The target was a CarboxypepD_reg-like domain-containing protein from Chryseobacterium.

Target sequence: MKLYFLNATFIFFLISCVATPDYYEGYIFTKEKKPLPNIKVCEINKNNCTITDNKGFFKMKKTKSSINDLAISYKNKPLDTIKTVWSNHGERISYSFVEGKKDTIFIDL

Starting nanobody, numbered sequentially along the chain: QVQLVETGGGLVQPGGSLKLSCAASGSDFSSYIMGWYRQAPGKQRELVATMSNNGNIYSEDSVKGRFTISRDNAKNTVYLQMNSLKPEDTAVYYCNAEGLYPGGPDYWGQGTQVTVSS

Folding the sequences together gives this model.
Amino acid sequence: MKLYFLNATFIFFLISCVATPDYYEGYIFTKEKKPLPNIKVCEINKNNCTITDNKGFFKMKKTKSSINDLAISYKNKPLDTIKTVWSNHGERISYSFVEGKKDTIFIDL
Amino acid sequence: QVQLVETGGGLVQPGGSLKLSCAASGSDFSSYIMGWYRQAPGKQRELVATMSNNGNIYSEDSVKGRFTISRDNAKNTVYLQMNSLKPEDTAVYYCNAEGLYPGGPDYWGQGTQVTVSS
């Protein structure tokens, strides 16, 4: 009777949880540095929208699965698109208009 | 689909207060940007205040400091607290749910009359 011992090697997968932002935030101004209030800000390809307040500020919880660019409009007229994801030659992903950044976009009206 | 019903309008003296309510039925109320508009006789409908689902608020300058929009998502209801009312505030007040995406359909209530007169 031969007994074979199999070495079970447990491979520890280091799951690197890259913390993604929970919400978008920022300011919408004119090129003349005036706040744009009541601008509709929508996550592209999602049913997820907010508005800017009287100071041109918006804050919006993102959908769980992704970080998306933001379409901005006034009275259903498109104004611009806010780019939120940046790639530097494929080496690094950085984010704009996400939690903690409080970025400002200046748009030409 | 969202259906909206306004209540709380009435006759009030200048300097008085009213609280309007807008009860919503249908799915996804908590996702909508909610607003109050008003239309005086012979005038175009104008925005009064809007509020996003996460609490961002815009108010027109003519009502800022006097009117407060609020919402209760558990009750599917949006409110307009109107203080220091003036005769110029006399209008039909409409509740609005903005479309969920650019170009999506808006939903409107039937309106409630507010009259500010001595």

All structures were predicted, and each effect came from comparing computed interfaces rather than from measurement.

With E98D introduced, what we saw was steady predicted binding. Glu98, in the binder's CDR3, had only grazed target Lys40. The shorter aspartate kept the negative charge and formed a salt bridge with that lysine, which also gained a hydrogen bond from the backbone of binder Tyr101. These contacts brought no clear advantage, so the starting design remained the baseline.

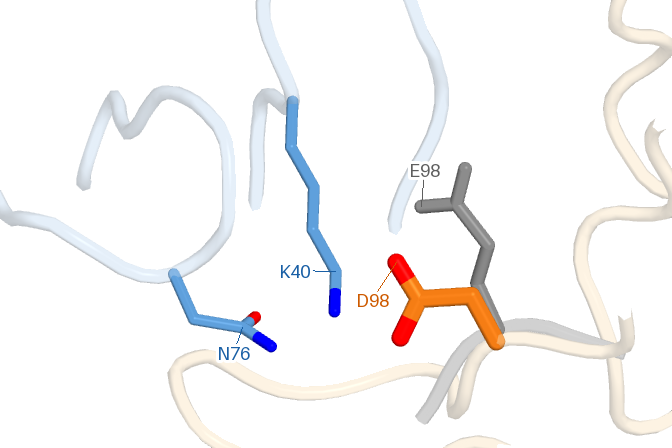
E98D beside target Lys40 and Asn76, with the old side chain in gray, the new one in orange and target residues in blue. In every panel, a dashed line is a polar contact in that particular model; the text goes by what most predictions agree on, which may be fewer bonds.

The Y58S+G99F variant was expected to bind far less tightly than the baseline. In CDR2, Tyr58 had rested against target Pro37, Asn38 and Asn54, while the backbone of CDR3 Gly99 hydrogen-bonded to target Lys40. The variant could not be placed reliably on the target. Losing the aromatic ring, crowding the glycine site, or both could have been responsible.

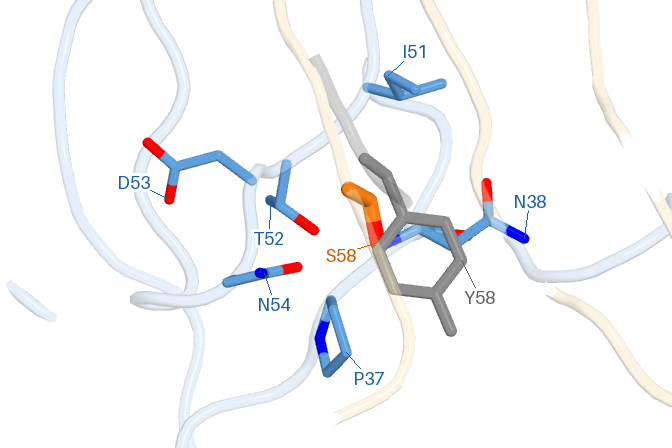
Y58S with target Pro37, Asn38 and Asn54.

S52G+Y101F left the binder's predicted hold looser than the baseline's. Ser52 in CDR2 had both touched and hydrogen-bonded to target Thr50, whereas Tyr101 in CDR3 had only skimmed the surface around target Cys42 and Cys49. Each mutation removed a hydroxyl. The serine's bond seemed the likelier loss, but the model gave no dependable arrangement and neither mutation was tested alone.

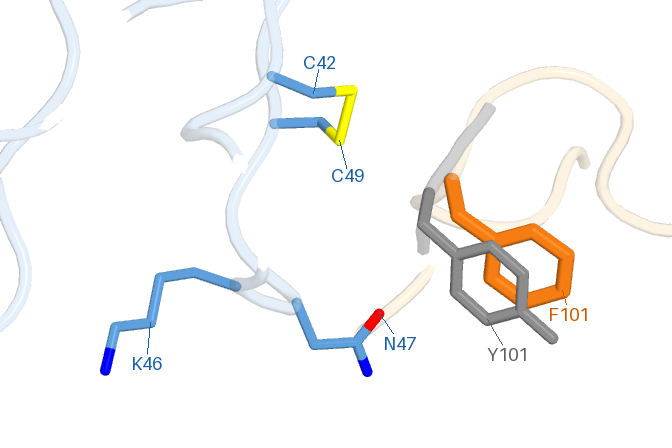
Y101F near target Cys42, Lys46, Asn47 and Cys49.

Introducing M51L gave looser binding in the prediction. Met51 in CDR2 had made only glancing contact with target Ile51, and the variant's placement was uncertain, so contacts did not explain the drop. Branched leucine may have supported the loop differently from flexible methionine.

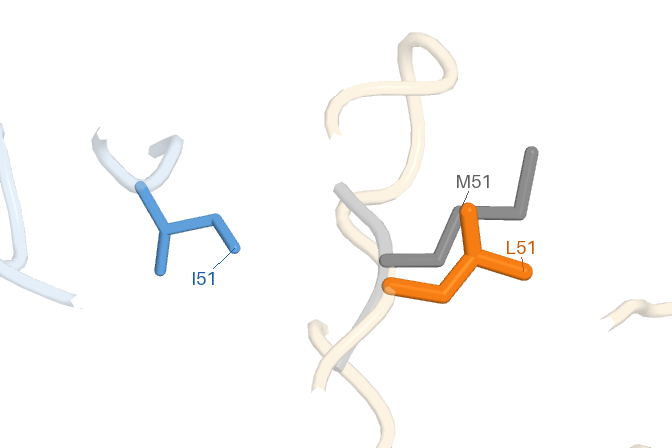
M51L next to target Ile51.

The G103V variant was predicted to bind far more tightly than the baseline. Gly103 in CDR3 had scarcely reached target Asn76, and valine supplied a side chain to lean against it. Elsewhere, binder Thr50 met target Ile51, binder Glu98 formed a salt bridge with target Lys40, and binder Leu100 reached target Cys49, although binder Ile33 drew away from target Cys49 and Thr50. Valine also restricts the backbone more than glycine, so it may have steadied the loop. This variant became the baseline.

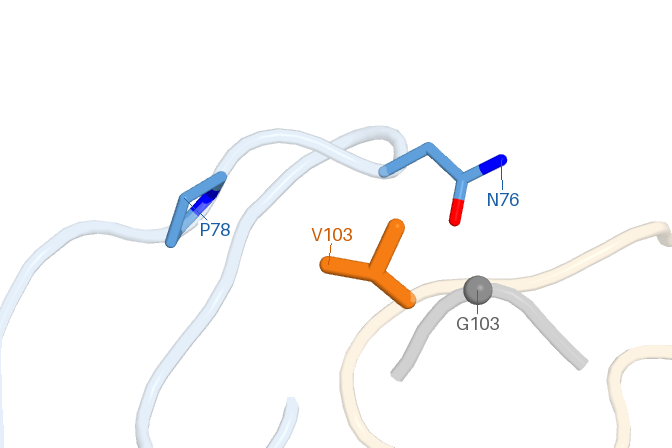
G103V with target Asn76 and Pro78.

G104Q left the modelled grip far looser than that of the new baseline. Gly104 in CDR3 had hydrogen-bonded to target Asn76 through its backbone, and with glutamine no trustworthy complex emerged. That close approach may have needed glycine's small size or its unusual backbone angles, even though the neighboring position had welcomed a side chain.

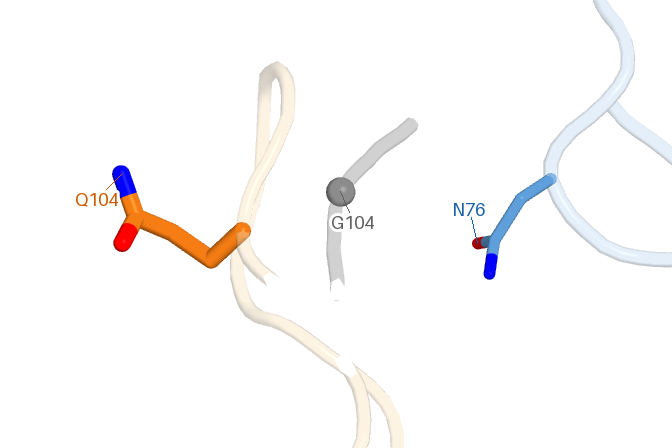
G104Q beside target Asn76.

When S52L was introduced, predicted binding became far looser. Leucine could not reproduce the hydrogen bond from the hydroxyl of binder Ser52 to target Thr50, and the binder found no convincing placement. Together with the earlier variant carrying glycine here, this suggested that the site favored a small polar side chain.

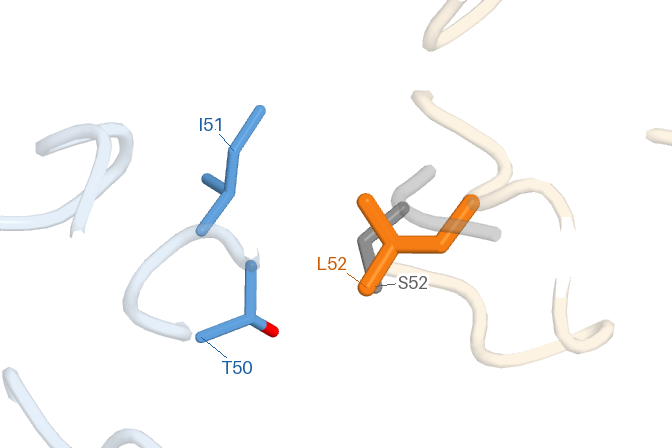
S52L with target Thr50 and Ile51.

The N54V+P102G variant was expected to bind far more weakly than the baseline. Binder Asn54, in CDR2, had hydrogen-bonded to target Thr50 and the backbone of target Lys59. Pro102, in CDR3, had lain against target Cys42 and Ala71, with a backbone hydrogen bond to target Ser73. The mutations removed a polar amide and a rigid ring together, so their costs could not be separated, and the resulting structure was unreliable.

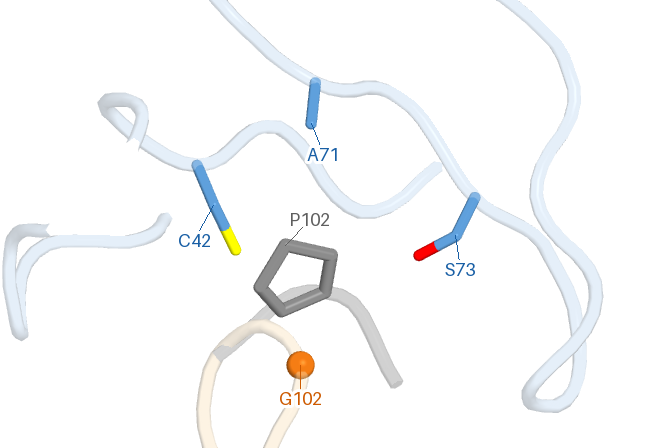
P102G laid onto the earlier design's pose, with target Cys42, Ala71 and Ser73.

G99S+G104Y made the predicted hold far looser. These CDR3 glycines had used their backbones to hydrogen-bond to target Lys40 and Asn76, respectively. Added side chains may have crowded those approaches or reshaped the loop, although the variant's position was too uncertain to show which.

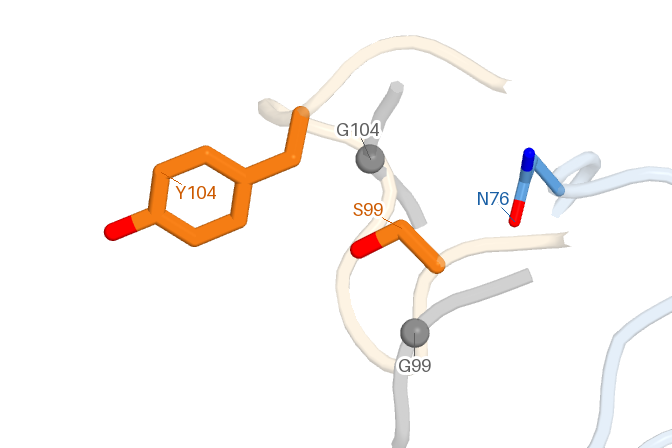
G99S+G104Y with target Asn76.

With L100S, what we saw was essentially unchanged binding in the model. Leu100 in CDR3 had sat against target Asn47 and Cys49, and serine kept both contacts despite being smaller and polar. Leucine's hydrophobic bulk therefore appeared dispensable here. With no gain, the mutation was not carried forward.

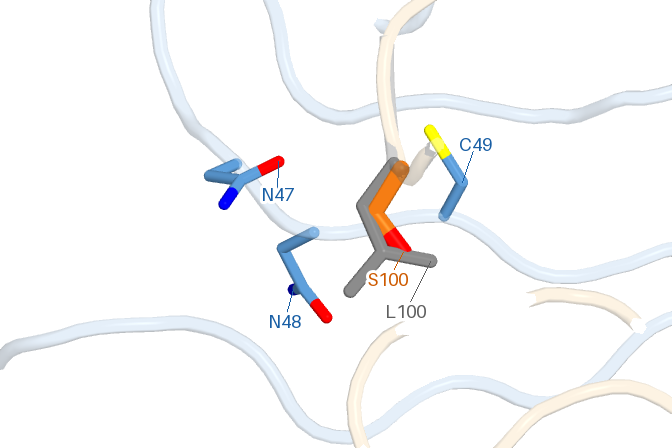
L100S beside target Asn47, Asn48 and Cys49.

The L100A+G104L variant was computed to bind far less tightly than the baseline. Binder Ala100 only brushed target Asn47 and Cys49, while position 104 exchanged its backbone hydrogen bond to target Asn76 for contact with target Asn47. Binder Thr50, Tyr101 and Pro102 also lost contacts. Since serine had been tolerated at 100 and glutamine had been costly at 104, replacing the glycine was the more probable cause.

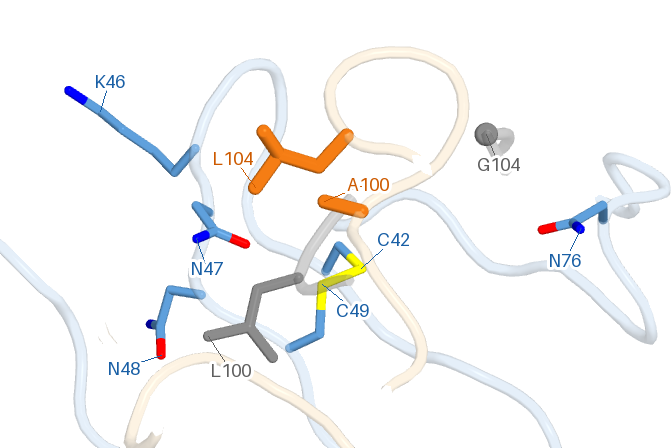
L100A+G104L among target Cys42, Asn47, Cys49 and Asn76.

Y58P left the binder with a far weaker predicted grip and no well-defined position on the target. Proline removed the broad ring that had covered target Pro37, Asn38 and Asn54. It also lacks a backbone amide hydrogen, so it may have disturbed the strand at this end of CDR2.

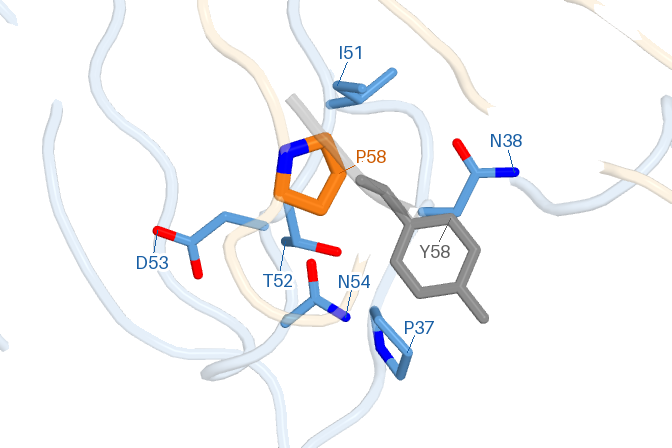
Y58P laid onto the earlier design's pose, with target Pro37, Asn38 and Asn54.

Introducing L100F loosened predicted binding. Phenylalanine still touched target Asn47 but lost target Cys49. Binder Tyr101 took over target Cys42 and Ala71 from binder Pro102 and gave up its backbone hydrogen bond to target Lys40. The large, rigid ring seemed to force a rearrangement of CDR3 that serine had not required.

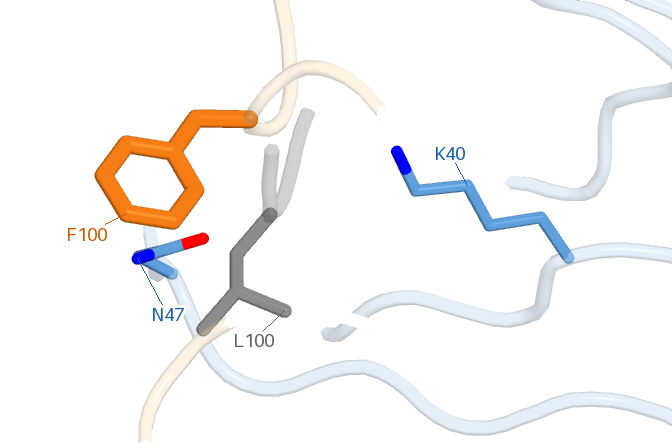
L100F near target Lys40 and Asn47, with the old binder laid onto the new pose.

The N54D+L100M variant was expected to bind more tightly than the baseline. Binder Asp54 kept the hydrogen bond to target Thr50, while the bond to the backbone of target Lys59 passed to binder Asn56. Binder Met100 retained contact with target Asn47 and Cys49. A negative charge may have suited the nearby target Lys59 and Lys61, and flexible methionine may have fitted comfortably, but neither effect was isolated. Both mutations joined G103V in the baseline.

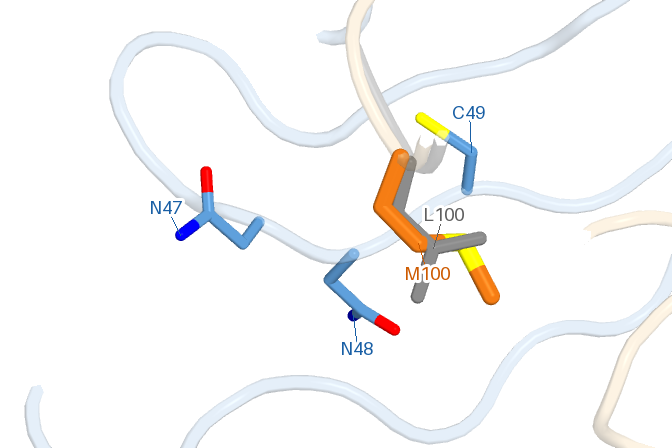
L100M with target Asn47, Asn48 and Cys49.

Y58L left the computed hold far looser than that of this baseline. Leucine touched target Asn38, Thr52, Asp53 and Asn54 but missed Pro37. Hydrogen bonds from binder Thr50 to target Asn38 and from binder Asp54 to target Thr50 disappeared, and new CDR3 contacts did not compensate. Hydrophobicity alone apparently could not replace tyrosine's reach and flat shape.

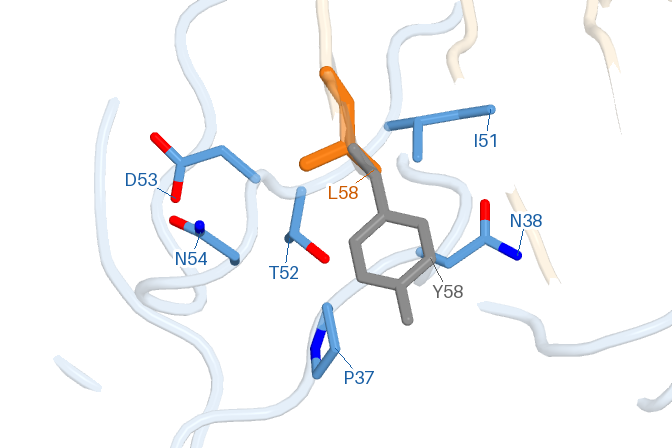
Y58L among target Pro37, Asn38, Thr52, Asp53 and Asn54.

When D54E+P102F was introduced, the model indicated looser binding. The longer Glu54 of the binder left target Thr50 to lie against target Met60 and Lys61, hydrogen-bonding to the latter's backbone. Binder Phe102 made no lasting contact, where proline had engaged target Cys42, Ala71 and Ser73. Binder Asn56 also lost hydrogen bonds, and binder Val103 slipped off target Asn76, so both loops were affected.

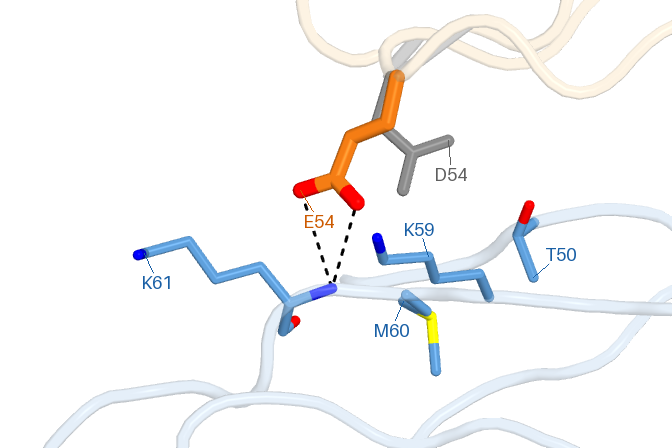
D54E with target Thr50, Lys59, Met60 and Lys61.

The D54E+P102W variant was likewise predicted to bind less tightly than the baseline. Binder Glu54 again moved to target Lys61, and tryptophan found no consistent partner. Large aromatics seemed poor substitutes for proline's compact ring, but both variants carried D54E, so the longer acid could also have been responsible.

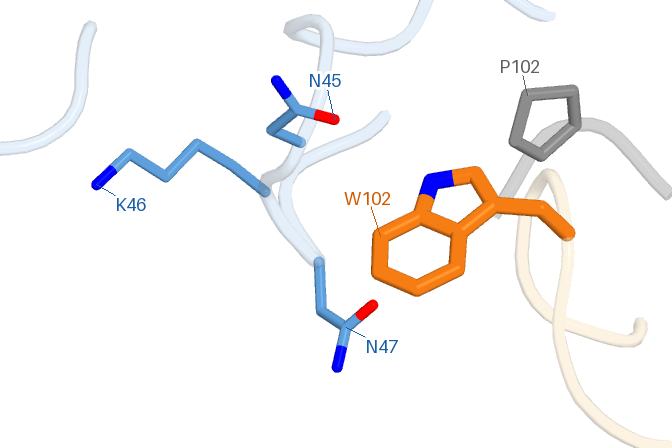
P102W near target Asn45, Lys46 and Asn47, with the old binder laid onto the new pose.

N56I tightened the binder's predicted hold. Asn56 in CDR2 had hydrogen-bonded to target Thr50 and the backbones of target Ile51 and Lys59. Isoleucine instead nestled against target Ile51, Thr52, Asp53, Phe57 and Lys59. Binder Asp54 shifted from target Thr50 to target Lys59, Met60 and the Lys61 backbone, while binder Met100 and Tyr101 gave up some contact. Covering this partly hydrophobic patch apparently outweighed the lost hydrogen bonds, and N56I was carried forward.

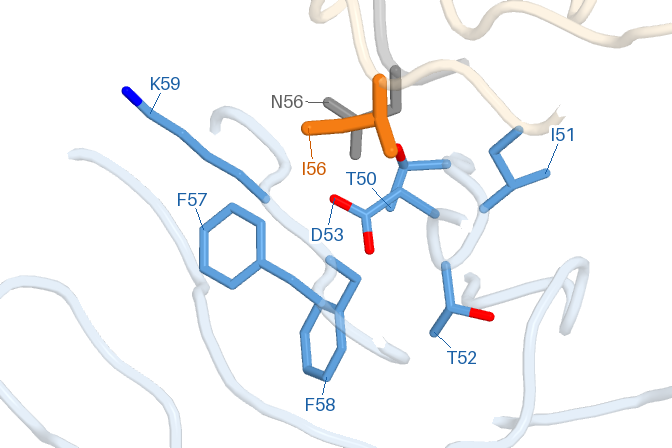
N56I among target Ile51, Thr52, Asp53, Phe57 and Lys59.

With I33W, what we saw was far looser predicted binding. Ile33 in CDR1 had fitted among target Lys40, Cys49, Thr50 and Ile51. Tryptophan was probably too large for this central site, although the modelled complex was too uncertain to confirm a clash. The baseline kept its isoleucine.

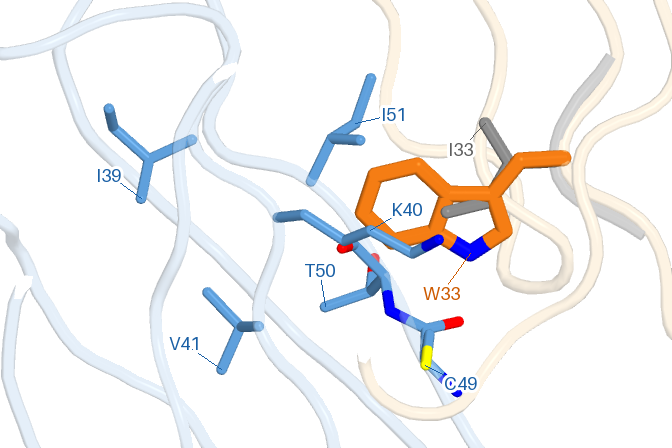
I33W laid onto the earlier design's pose, with target Lys40, Cys49, Thr50 and Ile51.

The best design overall carried N54D+N56I+L100M+G103V. Its interface was modelled with confidence, and it was predicted to bind far more tightly than the starting nanobody.

Final sequence: QVQLVETGGGLVQPGGSLKLSCAASGSDFSSYIMGWYRQAPGKQRELVATMSNDGIIYSEDSVKGRFTISRDNAKNTVYLQMNSLKPEDTAVYYCNAEGMYPVGPDYWGQGTQVTVSS

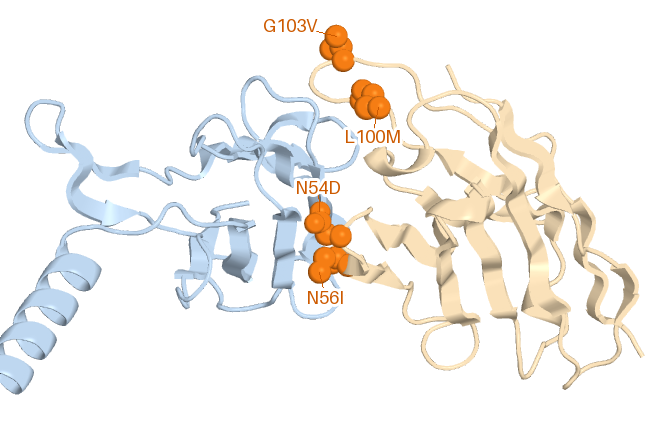
The whole final complex, with the target in pale blue, the binder in pale orange and the side chains that differ from the start as orange spheres.

Against this target, the predictions favored a closely fitted CDR2: small, polar Ser52 bonding to target Thr50, hydrophobic Ile56 over target Ile51 and Phe57, and aromatic Tyr58 across target Pro37 and Asn38. Binder Thr50 and the backbone of binder Ser59 added hydrogen bonds to target Asn38 and Asn54, while CDR1 supplied the medium-sized aliphatic Ile33. A short acid at binder position 54 and a flexible methionine at 100 were favored as a pair.

In CDR3, the predictions favored valine at 103 and glycine at 104, with an acid at 98 and the backbone of Gly99 engaging target Lys40. Glycine at 99 and proline at 102 looked safest to keep, though neither was changed alone, and in the final model it was binder Tyr101 that covered target Cys42, Ile44, Cys49 and Ala71. The predictions argued against large aromatics at binder positions 33, 100 and possibly 102, hydrophobic bulk at 52, leucine at 51, a side chain at 104, and loss of the tyrosine ring at 58.